A methionine on a helix of small ribosomal subunit protein uS15 offered binders a flexible, greasy side chain at a site otherwise rich in arginine and lysine. This protein was the target for variants of a 92-residue helical minibinder. None of the binders was made or assayed, so all structures and outcomes here are computed predictions.

Target sequence: MSLTSIETAKILKEHQRDNNDTGSSEVQVAILTAKITKLTEHFKIHNKDHHSRRGLMWMVSQRRKILNYLKKNNIERYHKLIEQLGLRSSLKEKHEKN

Starting binder: SDEEGLDPKEKKVARFVKSFLKETFERGWDADALLNLVDMVAAGYYPKNSPSFLKIWIYGTKQIIKLFKAAGGDPEDIRLREEYLATLQAKQ

Predicted starting complex, target first:
């Protein structure tokens, strides 16, 4: 199961900031997060779907790469994004409470 | 041993998580990325505030520590995660 065109367009509209480049880091992370969430719901029913398992690992890896890039280049945007999407930060980072 | 106290559904989820962790560890994912993976997988089965989620979270944290210890990982990082594990276990 994947994102519909409508779901994708909604995410773009909500997160697009076309002021800085090439599909902002925020848009890319938001799309990946929505796809990951949808895929984990799929596993409630189809926990032996090996193709979806590999897809999940790939998407998580891509999101991590983009988040690490954003963190390195703009820590304030990084923190706002992870808070907005409900994502966890590193245990080594005392900046993140919880 | 690590599956102690898990019901049959929880055991299936834990084994699923463990197989994800082994594969991603072999691909070079760091401990925080592995823990994030546990969160995402477990959240597909249980609400994050549920006892079952906490059980899977503890199980996954234990597996991550074991993987890094066996690979000769950074002792300070392992100590941090063992302290974190203890805080999770106190919540049970």

That methionine, target M57, initially lay against binder F20, E23, T24 and W29. The binder's first helix also engaged target F43 and R53, its second and third reached target R88, and its fourth rested on target L91 and K92. Each round applied substitutions to the best design so far, called the parent.

In round 1, the predicted effect of W29→M + L80→E was a decrease in binding. In the parent, the loop residue W29 covered target M57, V60 and S61, while L80 in helix 4 leaned on target L91 and K92. The variant could not be placed reliably. Loss of hydrophobic surface may have mattered, but neither substitution could be blamed alone.

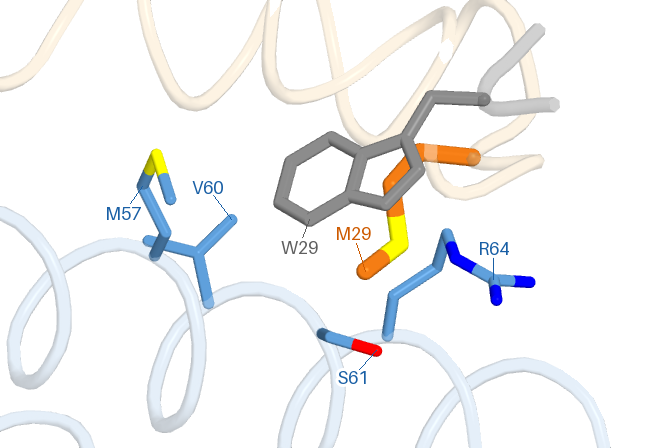
Binder W29→M is shown near target M57, V60 and S61, with the old side chain gray, the new one orange and target residues blue. Here and below, any dashes link polar atoms that lie close in one sampled model; a bond that most other predictions lack is treated as absent in the text.

In round 2, E23→M + N36→W seemed to diminish predicted affinity. E23 had formed a salt bridge with target R53, which methionine cannot do. N36 in helix 2 had only grazed target R63 and R88, and how a bulky indole would sit there remained unclear because the binding mode was uncertain.

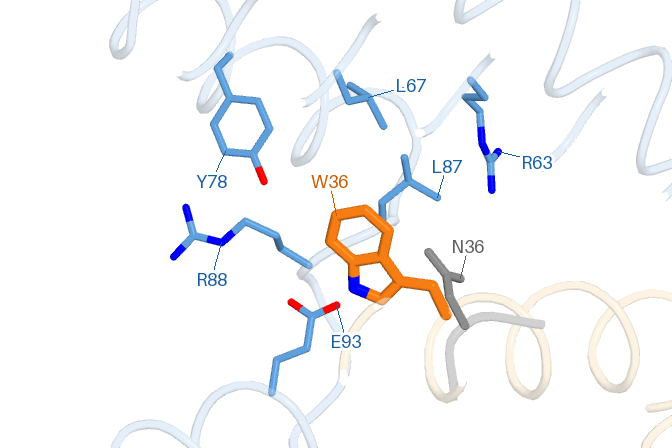
Binder N36→W is shown near target R63, L67 and R88.

With E23→R + G44→Y swapped in for round 3, the design ended up a weaker binder in the model. No dependable complex emerged. Arginine plausibly turned attraction to target R53 into repulsion, while tyrosine added bulk where G44 had skimmed target T40 and K44.

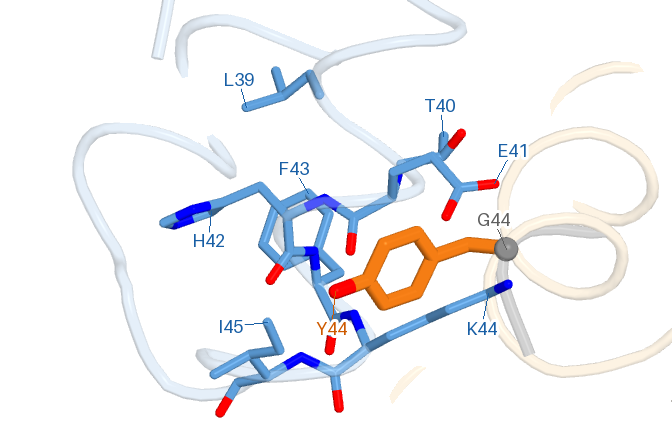
Binder G44→Y, overlaid on the parent's pose, is shown near target T40, F43 and K44.

As a result of E23→K + D32→G in round 4, predicted affinity was lost. Lysine reversed the charge facing target R53, and glycine removed a helix 2 side chain from a position that had hydrogen-bonded to target S90 and the L91 backbone. Either could explain the decline, and the variant's placement was unresolved.

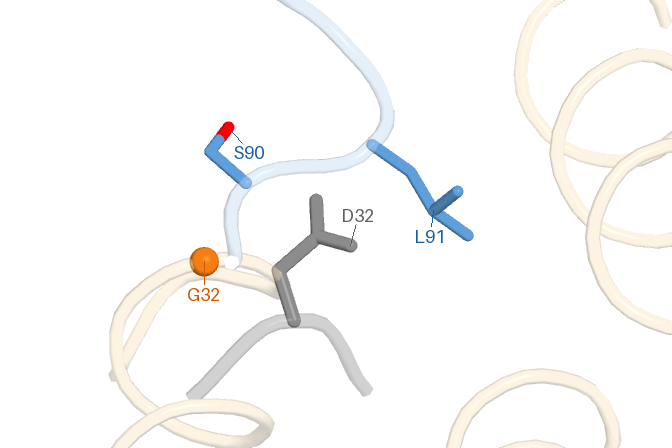
Binder D32→G is shown beside target S90 and L91.

For N36→D + V41→L in round 5, the computed change in binding was an increase. D36 formed a salt bridge with target R63, which asparagine had merely brushed, whereas L41, like valine, hardly reached target L56. Binder F16 also gained packing on target N47 and R53, although some contacts with target R53, M57 and S61 lapsed. An acid among arginines seemed the likelier benefit, but it was not tried alone. Both substitutions entered the parent.

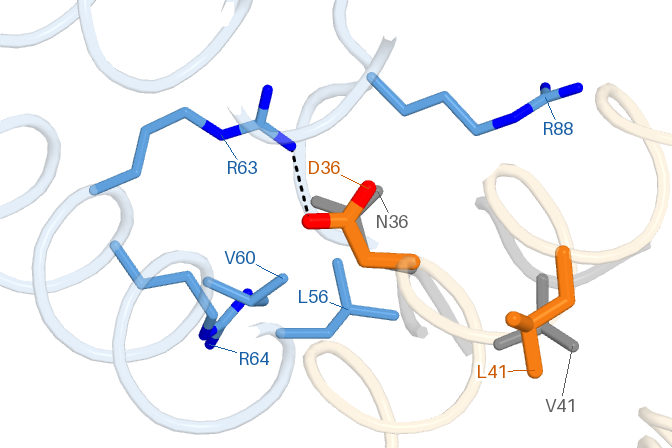
Binder N36→D + V41→L is shown with target L56, R63 and R88.

In round 6, F20→M + G44→Q appeared to cut predicted affinity sharply. F20 in helix 1 had spanned target F43, R53, L56 and M57, and methionine kept all but F43. Q44 retained the backbone hydrogen bond to target K44 and added packing on target T40, while binder D32 let go of target S90 and L91. The missing contact between aromatic rings may have been costly, as may replacing the glycine.

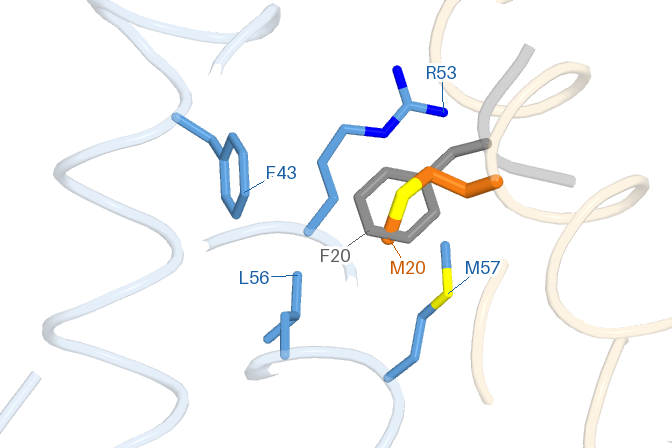
Binder F20→M is shown among target F43, R53, L56 and M57.

Swapping in S19→K + E23→V for round 7 gave a far weaker predicted binder. Both original residues had held target R53, serine through a hydrogen bond and glutamate through a salt bridge. The new arrangement was uncertain, but removing an acid and adding a positive charge beside arginine was probably unfavorable.

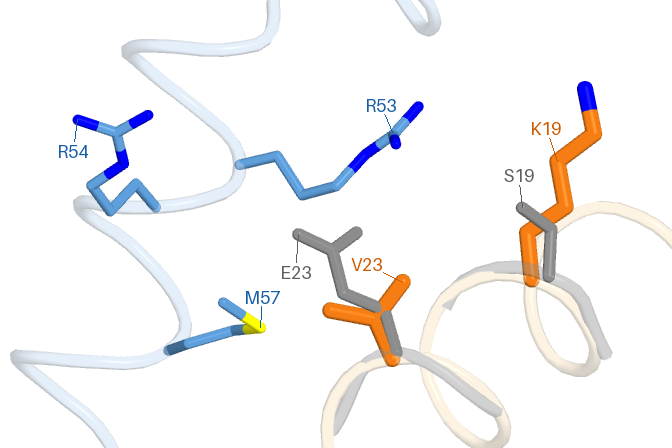
Binder S19→K + E23→V is shown with target R53, R54 and M57.

With F16→Q + D32→H in round 8, much of the modelled affinity was lost. F16 had rested against target F43, N47 and R53, and D32 against the target's S90 and L91 loop. An aromatic ring and an acid thus disappeared from separate parts of the interface, and no trustworthy pose was available to distinguish their effects.

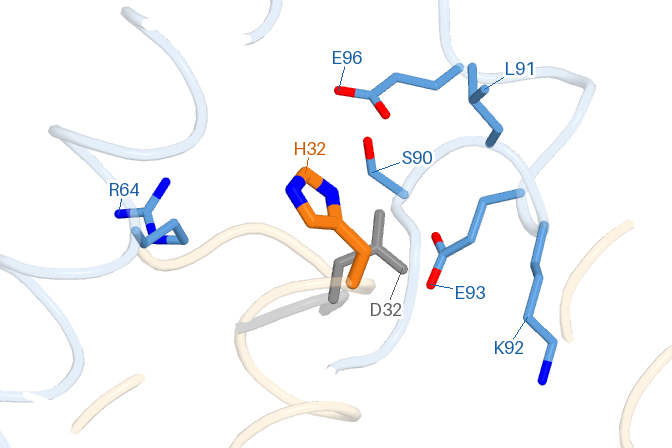
Binder D32→H is shown near target R64, S90 and L91.

In round 9, the prediction for Y45→I + L80→K was a drop in binding. Isoleucine lost the tyrosine's hydrogen bond to the target F43 backbone and scarcely met target K44. K80 gave up leucine's packing on target L91, K92 and H95, perhaps because lysine suits that partly basic stretch poorly. New contacts elsewhere evidently did not compensate.

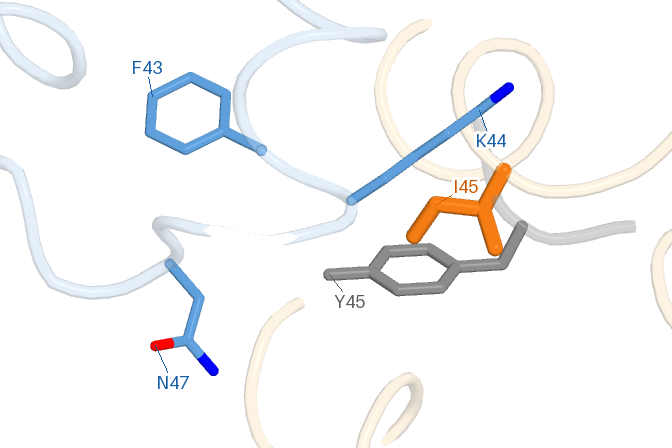
Binder Y45→I is shown beside target F43, K44 and N47.

In round 10, R27→Y + W29→T seemed to leave predicted affinity about intact. Tyrosine replaced a like-charge encounter with target R54 by a hydrogen bond, but the small threonine surrendered packing on target M57 and V60. Gain and loss may have cancelled, and the parent was kept.

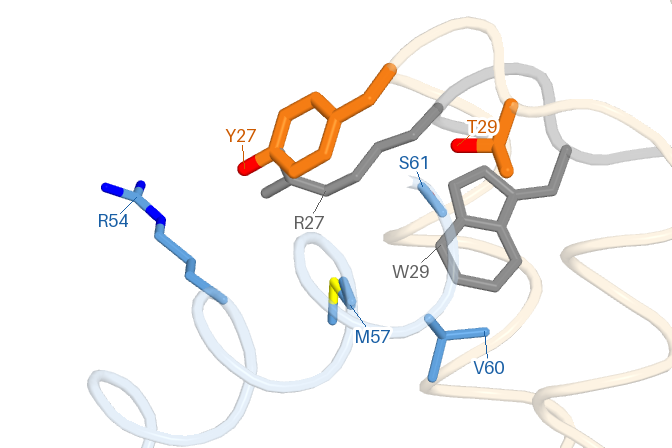
Binder R27→Y + W29→T is shown with target R54, M57, V60 and S61.

Once G44→E + W57→Y was swapped in for round 11, the design was expected to bind more weakly. E44 touched target T40 but brought its negative charge near target E41, a possible source of repulsion. In helix 3, Y57 hydrogen-bonded to target R88 where tryptophan had packed against it. Binder D32 also lost its hold on target S90 and L91.

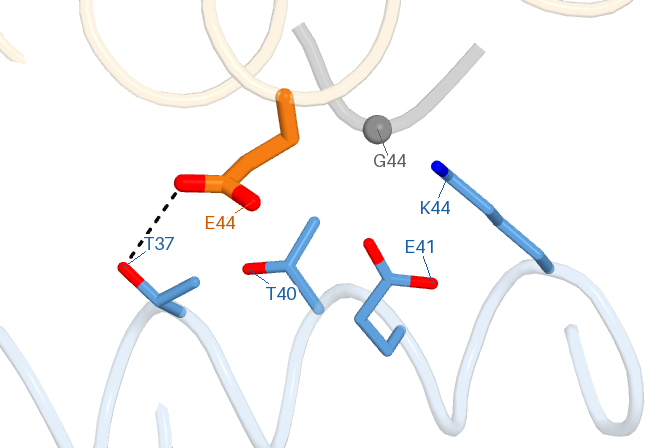
Binder G44→E is shown near target T40, E41 and K44.

As a result of A33→G + D39→S in round 12, predicted affinity was neither clearly gained nor lost. Glycine largely withdrew from target R64, and serine abandoned the salt bridge to target R88, while binder K48 gained a hydrogen bond to the target G86 backbone. The old helix 2 contacts therefore looked dispensable or replaceable. The parent stayed unchanged.

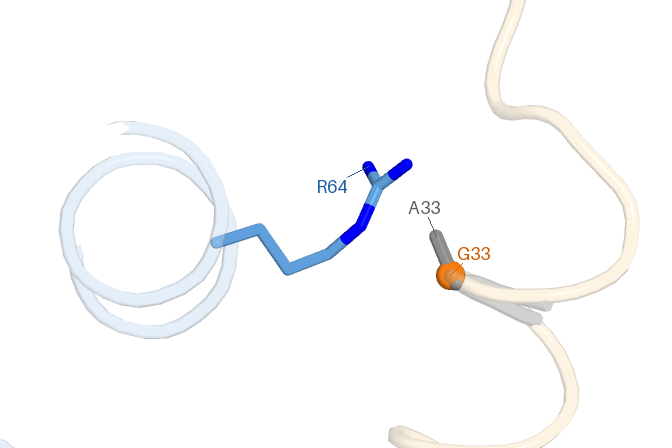
Binder A33→G is shown beside target R64.

The computed result of T24→I + A33→D in round 13 was a decrease in binding. I24 packed against target M57 and D33 formed a salt bridge with target R64, both apparently useful. However, binder D30 lost its own bridge to that arginine, and binder F16 left target R53. The contacts did not clearly explain the decline.

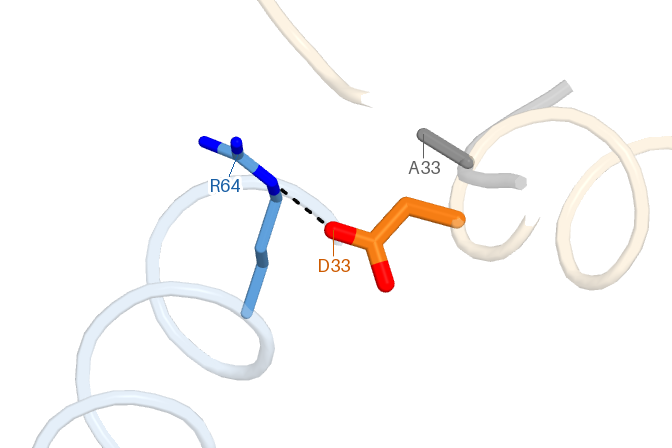
Binder A33→D is shown beside target R64.

In round 14, R27→V + L41→R appeared to lower modelled affinity. Valine lost the packing on target M57, and neither new side chain held a steady contact. The binder shifted, taking F16 away from target F43, N47 and R53. Introducing a charge near the hydrophobic target L56 may have prompted the move.

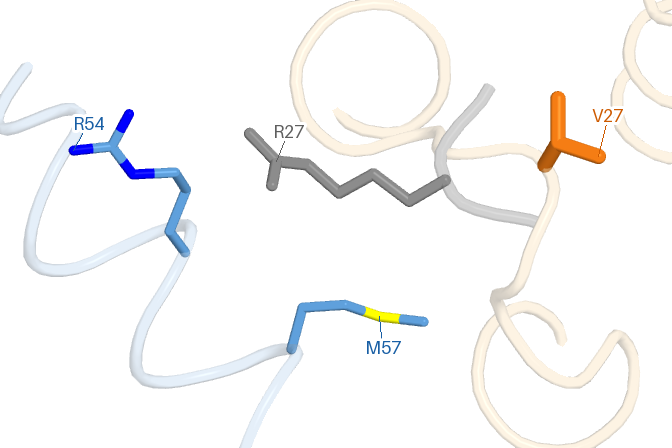
Binder R27→V is shown with target R54 and M57.

With T24→G + M40→A swapped in for round 15, the design ended up a far stronger predicted binder. Position 24 still only brushed target M57, and alanine gave up most of methionine's packing on target I36 and V60. Binder S19 and D32 gained backbone hydrogen bonds to target R53 and R88, respectively, though binder D30 and A33 released target R64. Smaller side chains may have let the helices settle better, but their separate contributions were unknown. This variant became the parent.

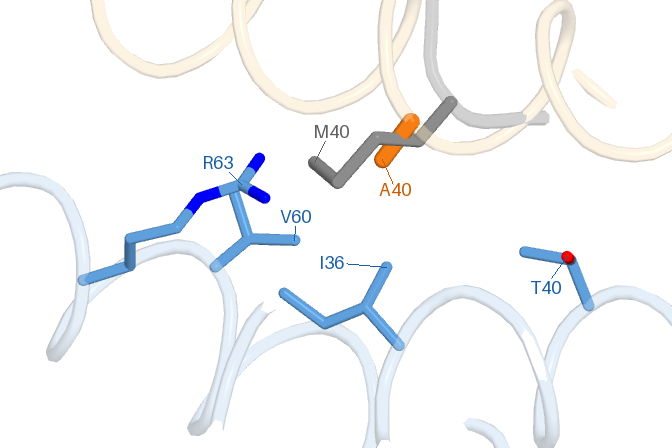
Binder M40→A is shown among target I36, T40, V60 and R63.

Through W29→M + W57→R in round 16, predicted affinity was gained. M29 stayed on target M57 but left target S61, R57 only grazed target R88, and binder L37 moved from target M57 to L56. These contacts offered no obvious explanation. W29→M had also been part of an unfavorable pair in round 1, so its partner or the surrounding design probably mattered. Both substitutions were kept.

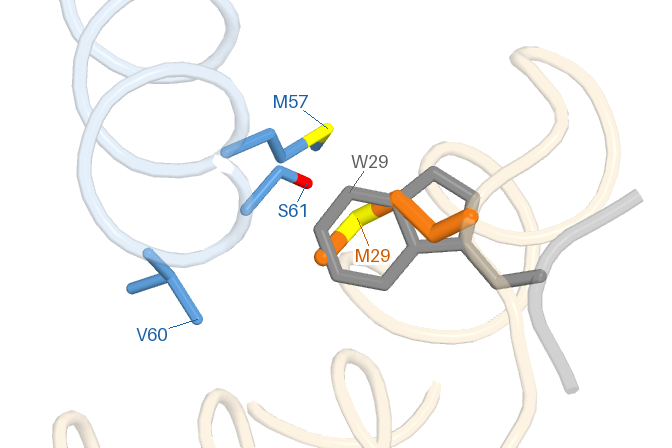
Binder W29→M is shown near target M57, V60 and S61.

The best design overall was this variant, carrying T24→G + W29→M + N36→D + M40→A + V41→L + W57→R. It was predicted to bind far better than the start, with a confidently modelled interface.

Final binder: SDEEGLDPKEKKVARFVKSFLKEGFERGMDADALLDLVDALAAGYYPKNSPSFLKIRIYGTKQIIKLFKAAGGDPEDIRLREEYLATLQAKQ

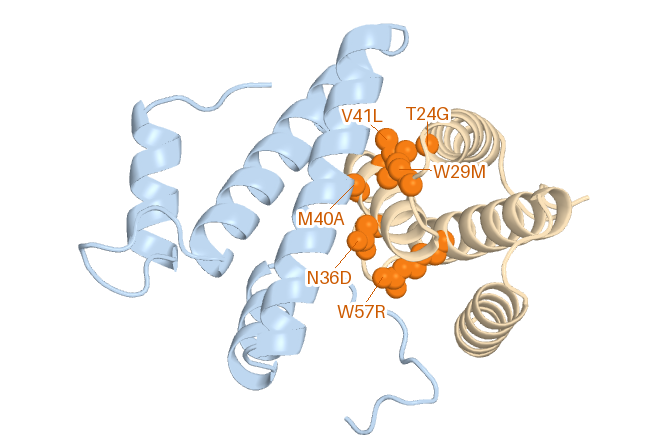
The whole final complex is shown with the target pale blue, the binder pale orange and side chains that differ from the start as orange spheres.

Against this target, the predictions favored aromatic residues at binder positions 16 and 20 on target F43, with S19 and an acidic E23 holding target R53. They also favored acids at binder positions 32 and 36: both finally paired with target R88, and D36 with target R64 as well. Nonpolar packing completed the interface, with binder M29 on target M57, binder L37 and L41 on target L56, and binder L35 and Y84 on target L91. Small residues were preferred at binder positions 24 and 40, at least together.

The predictions disfavored variants that replaced binder E23 or D32, removed the rings at 16 or 20, enlarged G44, or put a charge at 41 or 80, although each warning rests on paired substitutions. Overall, they favored a binder that met the target's arginines with well-placed acids and covered its hydrophobic patch without excess bulk.